# Designing an antibody against a Nostoc pentapeptide repeat protein

A lone tryptophan stands out among the acidic and polar loop residues of this binding site. The target is a pentapeptide repeat-containing protein from an unclassified Nostoc, possibly just one domain of it, and the binder is an antibody Fv. All structures and binding effects here are computed, not measured.

Target sequence: MRGVDLCNINLEGSILIIDLSGAILRKANLRNTLWGDHCSCQEADFSGSDFTGINNESSCVFLRCNFSNTIWNQADLWQSTFEDCDLTDVNFDNADFSEVKLYG

Starting design: VH: EVQLQQSGPELEKPGASVKISCKASGYVSEDNVFNWVKQSNGKSLEWIGNIGLEDGETSYNQKFKGRATLTVDKSSSTAYMQLKSLTSEDSAVYYCARSREGRPLFRYWGQGTTLTVSS VL: DIQMTQSPASLSASVGETVTITCRASKNIDKKLAWYQQKQGKSPQLLVYNAKIRNEGVPSRFSGSGSGTQFSLKINSLQPEDFGSYYCQHLDDDLTTFGGGTKLEIK

Computed backbone of the complex, before any changes:
Amino acid sequence: MRGVDLCNINLEGSILIIDLSGAILRKANLRNTLWGDHCSCQEADFSGSDFTGINNESSCVFLRCNFSNTIWNQADLWQSTFEDCDLTDVNFDNADFSEVKLYG
Amino acid sequence: EVQLQQSGPELEKPGASVKISCKASGYVSEDNVFNWVKQSNGKSLEWIGNIGLEDGETSYNQKFKGRATLTVDKSSSTAYMQLKSLTSEDSAVYYCARSREGRPLFRYWGQGTTLTVSS
Amino acid sequence: DIQMTQSPASLSASVGETVTITCRASKNIDKKLAWYQQKQGKSPQLLVYNAKIRNEGVPSRFSGSGSGTQFSLKINSLQPEDFGSYYCQHLDDDLTTFGGGTKLEIK
């Protein structure tokens, strides 16, 4: 998916089991998505996207991703990892970040 | 879409055995753990035990150890619970529920299987 | 083994009222508690986990609170669809246990 332009895509309610590394998903609708096995992303741009109600079925690994200006209300990210990610202006209201690992 | 479909109602005699199935469909992760929960007469829920889909590792509530046996068929994403030496106290609705390994949070439940044990 | 003591066992209320159901753990369980709703003849449905996080699609009139040993589920402005049974659960990976349940009935 490297370099693929998926800006403003509506994936609400989708099951995500593919590698989105390098993808551009600015202002995407990712509400109520379920993130499955091998849901790891490197260098993806999710800036401005809506992750409300996201649920991971496996621990996700995000490396060097842009999550600036994203929304994570009611998100369940249990045991996921964010390494060297941009988390500027993120909204974590009513989100479960227990056992989330944050590096960098 | 994640769904759990359980086998139909069972009617048995005391002393018999029963085996109830639970098939997961939609997305099924490698972390998937099947849990079994007993509900008697619409009362409190009681956890029986669980089994991991990938590794087949089991854990049991001591109250059911020796009488409940949990198994799984990875290829069909189906879990089974066998109860033996049935008594009238085993009459209940039995649910399967999904969790992730290490976290007994039950976001998805089967429809329940009613077991009636009567002489 | 951790005991979960839920109260009240039953409760009658009218549509539009606010009710609170409590759950007490016999030991400190931090925030490792979930709440389930079970309507008559249906499977339980997850409402709240980690004491206060609402599951997907759960209305904001449901709110969980507490930590340690004392937990509450508050339901504001009851709707007809809220009547049923409610259960708390200790989220323990060795032996998970449920409270005895609270039956919420329409007055």

Numbering is sequential along each chain. Each variant is built from, and compared with, the working design, the best so far.

## 1. Heavy L105Y/light E56N

Heavy L105 in CDR-H3 has no steady target contact, while light E56 in CDR-L2 rests against target N32. Predicted affinity falls sharply. The variant cannot be placed reliably on the target, and either substitution could be responsible.

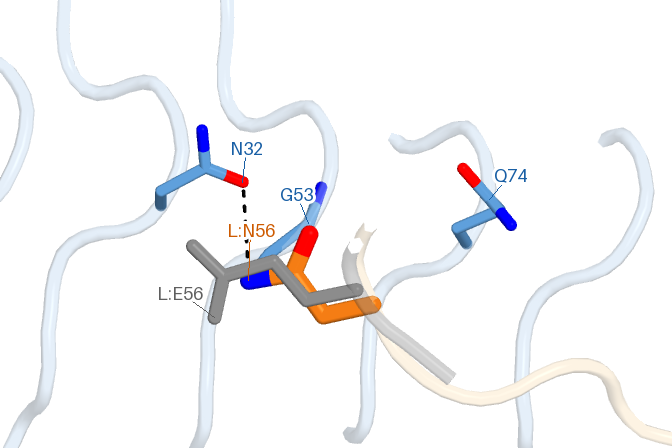
Light E56N near target N32, G53 and Q74, with the old side chain gray, the new one orange and target residues blue. These views use one predicted model apiece and draw its polar contacts as dashes; the discussion ignores those that don't recur across predictions.

## 2. Heavy D31E

Heavy D31 in CDR-H1 only grazes target E57. With glutamate here, the modelled interaction gets stronger. E31 lies against target S58, probably thanks to its extra methylene, although heavy R100 loses a hydrogen bond to the target N56 backbone. D31E enters the working design.

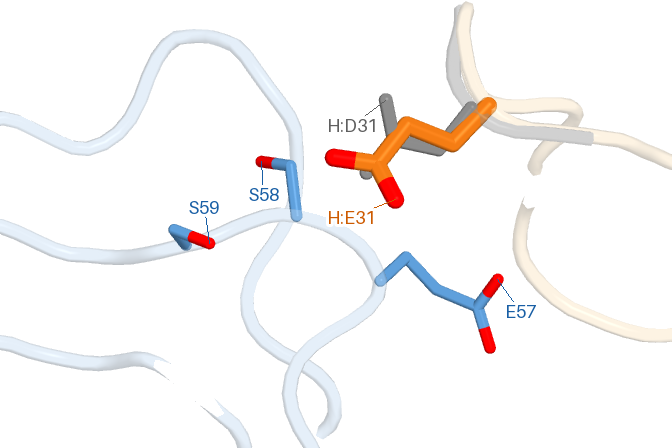
Heavy D31E with target E57, S58 and S59.

## 3. Heavy R100L

Heavy R100 in CDR-H3 lies against target E57, S58 and W78, and hydrogen-bonds to N56, S59 and the backbones of E57 and W78. Leucine is predicted to be very harmful. No dependable pose emerges, plausibly because this shorter, uncharged side chain cannot donate hydrogen bonds.

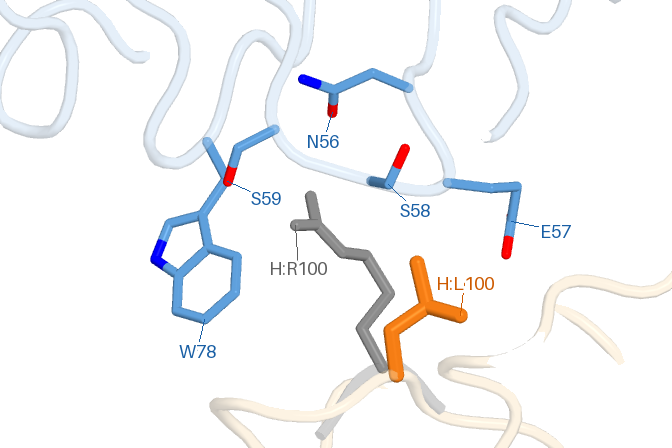
Heavy R100L, laid onto the earlier design's pose, with target N56, E57, S58, S59 and W78.

## 4. Heavy R100Q/light R54I

Glutamine replaces the same heavy arginine, and isoleucine replaces light R54 of CDR-L2, which skims target Q74. The pair comes out far behind in the prediction, with an uncertain pose. Glutamine is polar but may lack the necessary reach and charge, though R54I could also contribute.

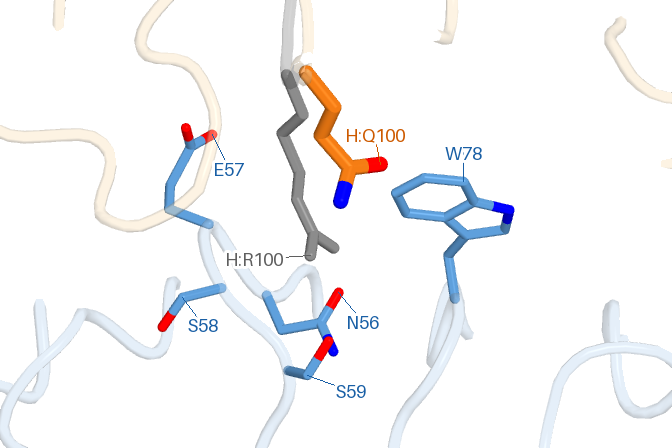
Heavy R100Q, laid onto the earlier design's pose, with target N56, E57, S58, S59 and W78.

## 5. Heavy E31K/R100T

Heavy E31 touches target S58, beside the hydrogen-bond network of heavy R100. The predicted effect is negative. K31 still touches S58, but T100 makes only a hydrogen bond to target E57. New bonds, from heavy S29 to target D37 and from the light K52 and R54 backbones to target N94, apparently cannot compensate.

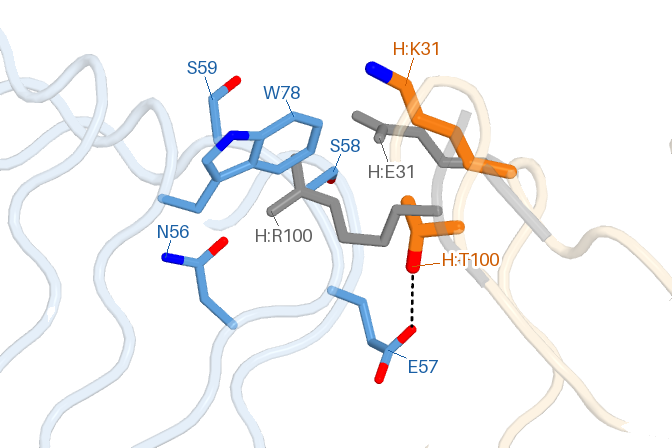
Heavy R100T/E31K with target N56, E57, S58, S59 and W78.

## 6. Light Y49W/N55K

Light Y49, a framework residue, sits against target D76, and light N55 in CDR-L2 brushes target Q74. Predicted affinity rises. W49 spreads across target A75, D76 and D96 and hydrogen-bonds to D96, while K55 remains marginal. Light E56 also gains a salt bridge to target R31, and heavy R100 shifts its bond back to the target N56 backbone.

The broad indole with its NH donor is an attractive explanation, but lysine's charge may also suit this acidic surface. Both substitutions are carried forward.

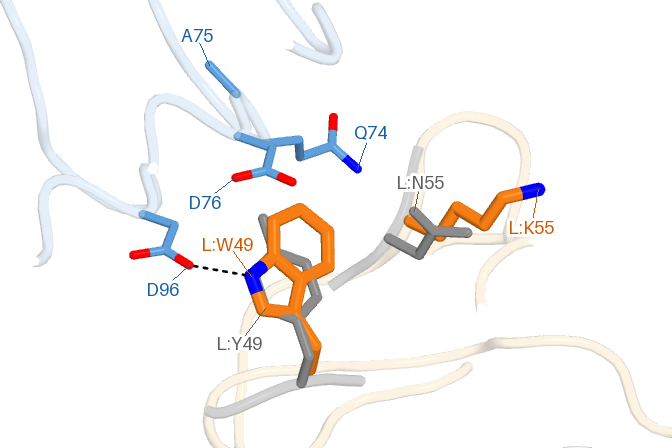
Light Y49W/N55K with target Q74, A75, D76 and D96.

## 7. Heavy E30S

Heavy E30 in CDR-H1 hydrogen-bonds to target H38 and, through its backbone, to target D37, whose like charge it lies against. Serine is predicted to be harmless, without a clear gain, and is not kept. It preserves the backbone bond and adds one to D37, so relief from repulsion may be offset by losing H38.

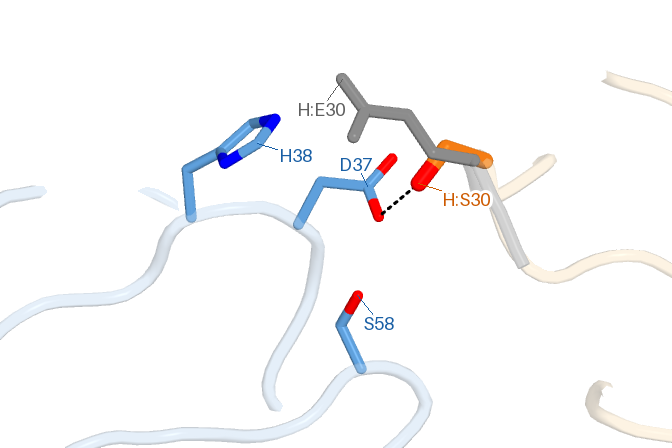
Heavy E30S with target D37, H38 and S58.

## 8. Heavy R107S

Heavy R107 in CDR-H3 leans on target N55 and D76, forming a salt bridge with the aspartate. The modelled interaction gets much weaker, and the pose becomes unreliable. Serine presumably has neither the length nor the charge to engage D76.

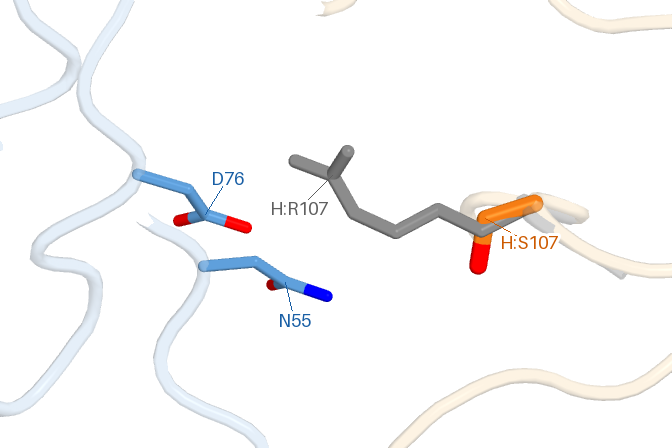
Heavy R107S, laid onto the earlier design's pose, with target N55 and D76.

## 9. Heavy E30D/light R54E

Heavy E30 contacts target D37 and H38, while the light R54 backbone hydrogen-bonds to target Q74. Predicted affinity holds level, and the working design stands. D30 leaves D37 but touches and hydrogen-bonds to H38. E54 retains the Q74 bond, suggesting that a backbone contact can survive even a charge reversal.

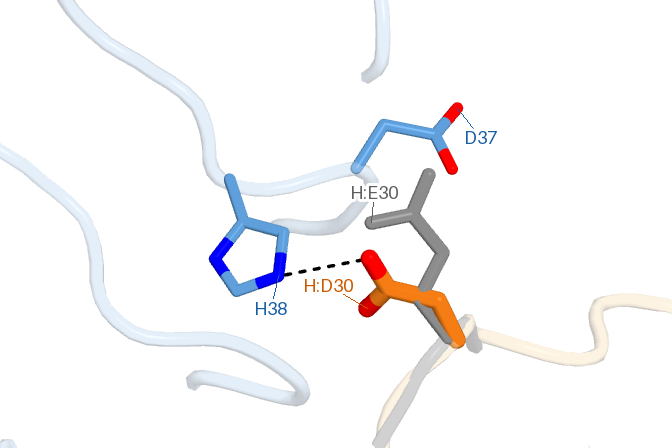
Heavy E30D with target D37 and H38.

## 10. Heavy Y108F/light E56H

Heavy Y108 in CDR-H3 grazes target L34, N55 and E57. Light E56 forms a salt bridge with target R31 and touches N32 and G53. The predicted effect is neutral, so neither substitution is kept here. F108 stays peripheral, while H56 retains N32 and G53 and trades the salt bridge for a hydrogen bond to target Q74, perhaps an even exchange.

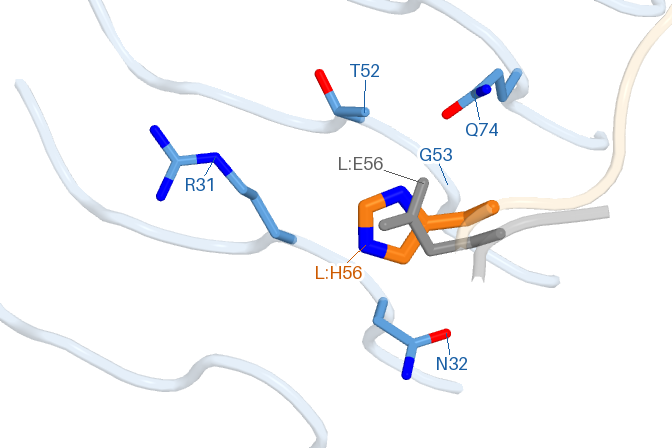
Light E56H with target R31, N32, T52, G53 and Q74.

## 11. Heavy E30L/light K55E

Heavy E30 bonds to target D37 and H38, whereas light K55 only skims target Q74. This variant comes out behind in the prediction. L30 loses both hydrogen bonds, and E55 remains marginal. Target D96 gains a salt bridge with light K31 but loses its bonds to heavy R103 and light W49. Lost polar contacts, added negative charge or both may be the cause.

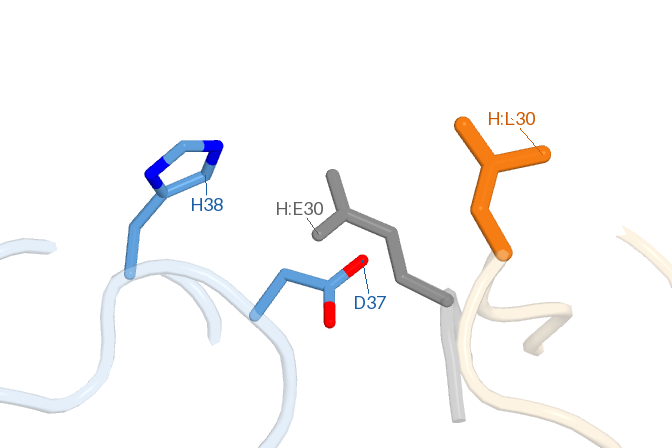
Heavy E30L with target D37 and H38.

## 12. Heavy Y108W

Heavy Y108 has only glancing contact with target L34, N55 and E57. Tryptophan leaves predicted affinity essentially unchanged and is not adopted. Although heavy S29 now rests against target E57, W108 itself hardly reaches N55 and E57, so the larger ring seems to find little to cover.

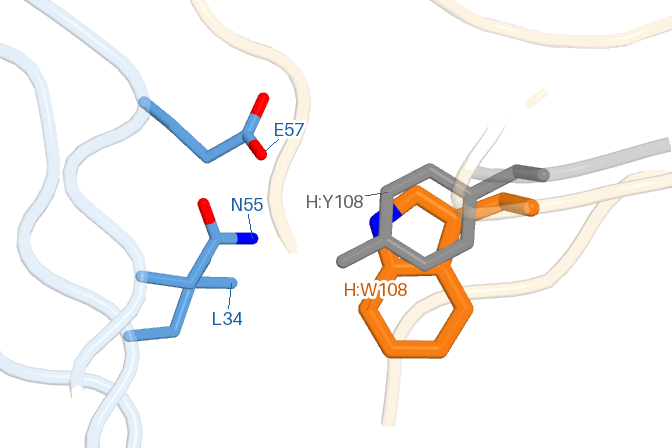
Heavy Y108W with target L34, N55 and E57.

## 13. Heavy S29H/R100Y

Heavy S29 in CDR-H1 hydrogen-bonds to the target E57 backbone. Heavy R100 lies along target E57, S58 and W78, bonding to S59 and the N56 and W78 backbones. The predicted effect is strongly negative, with no trustworthy pose. Tyrosine probably cannot reproduce arginine's network, though the bulkier H29 may also interfere.

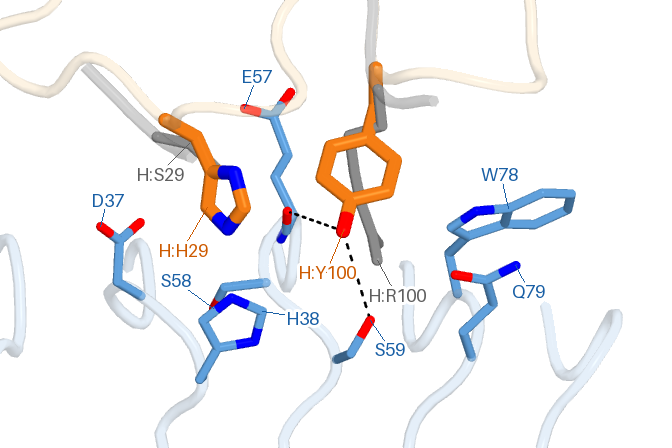
Heavy R100Y/S29H with target D37, H38, E57, S58, S59, W78 and Q79.

## 14. Heavy R103G

Heavy R103 in CDR-H3 forms salt bridges with target D76 and D96 and rests against W78. Predicted affinity falls steeply, and the model finds no convincing pose. Glycine removes the side chain behind those contacts and may also loosen the loop.

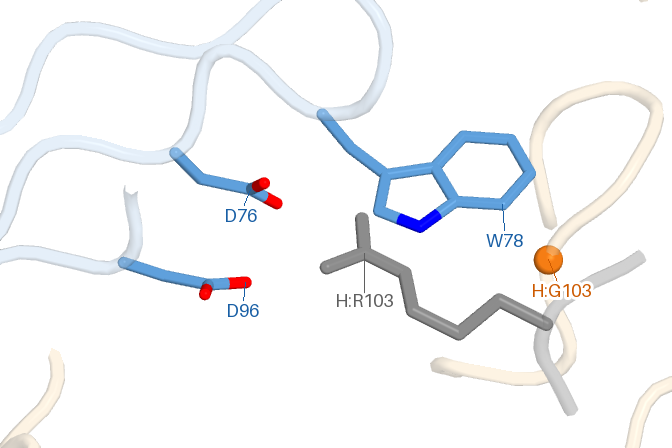
Heavy R103G with target D76, W78 and D96.

## 15. Heavy R100L/light R54K

Heavy R100 spans the target loop from N56 to S59 and reaches W78, while the light R54 backbone bonds to target Q74. The pair is predicted to be very harmful. L100 touches only target E57, and the K54 backbone bonds to target N94 instead. Light E56 gains contact with Q74, but light W49, N50 and I53 each lose a contact. Since R100L fares very poorly alone, it is the likely main cause.

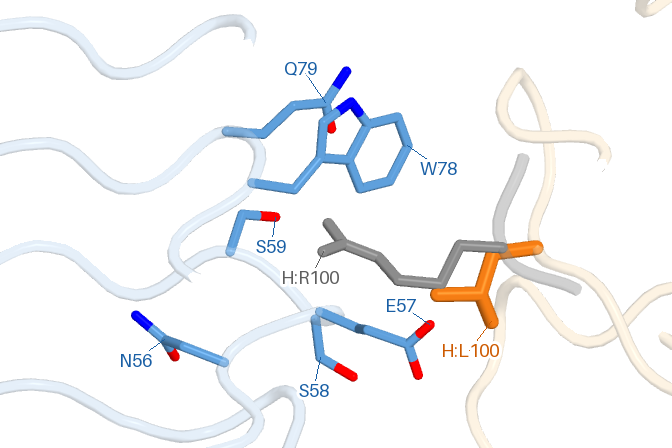
Heavy R100L with target N56, E57, S58, S59, W78 and Q79.

## 16. Heavy N32L/light E56H

Heavy N32 in CDR-H1 has no steady target contact. Light E56 pairs with target R31 and touches target N32 and G53. The modelled interaction gets stronger, and both substitutions are kept. H56 again exchanges the salt bridge for a hydrogen bond to target Q74, while L32 makes no lasting contact. E56H brought no gain alongside heavy Y108F, so L32 may help indirectly, but the contacts do not explain the difference.

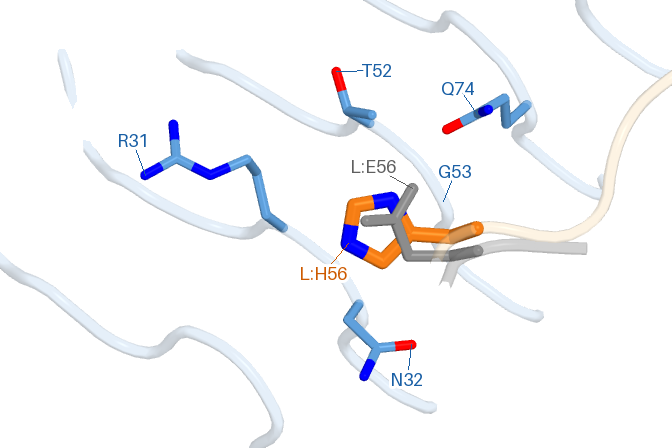
Light E56H with target R31, N32, T52, G53 and Q74.

## The final design

Variant 16 is the best overall, carrying heavy D31E/N32L and light Y49W/N55K/E56H. It comes out far ahead of the starting design in the prediction, with a confidently modelled interface.

Final design: VH: EVQLQQSGPELEKPGASVKISCKASGYVSEELVFNWVKQSNGKSLEWIGNIGLEDGETSYNQKFKGRATLTVDKSSSTAYMQLKSLTSEDSAVYYCARSREGRPLFRYWGQGTTLTVSS VL: DIQMTQSPASLSASVGETVTITCRASKNIDKKLAWYQQKQGKSPQLLVWNAKIRKHGVPSRFSGSGSGTQFSLKINSLQPEDFGSYYCQHLDDDLTTFGGGTKLEIK

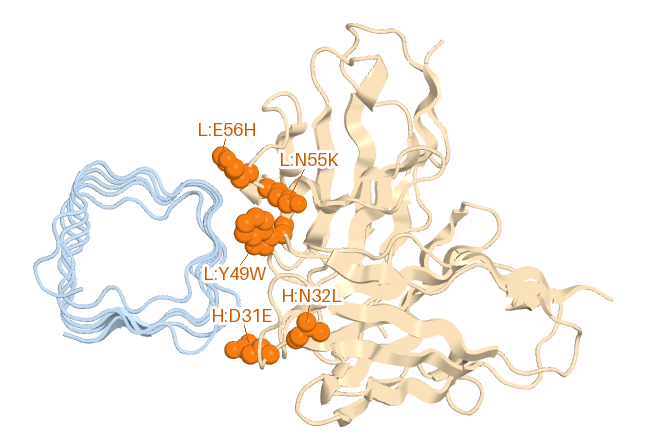
The final complex, with the target pale blue, the binder pale orange and side chains that differ from the start as orange spheres.

## What this target wants

The predictions favor long, positively charged hydrogen-bond donors in CDR-H3: heavy R100 beside target N56 to S59 and W78, heavy R103 across D76 and D96, and heavy R107 at D76. Every variant replacing one of these arginines falls behind. Heavy R98, paired with target E57, and heavy Y27, covering target I15, I17 and L34 and bonding to D37, also carry the modelled interface but remain untested.

Around this core, the predictions favor glutamate's reach at heavy 31, tryptophan at light 49 together with lysine at light 55, and histidine at light 56 together with leucine at heavy 32. Heavy 30 accepts the polar residues tried, heavy 108 accepts other aromatics, and light 54 appears to contribute through its backbone. Besides losing an arginine in CDR-H3, the changes to avoid are heavy E30L with light K55E and heavy L105Y with light E56N, each disfavored as a pair.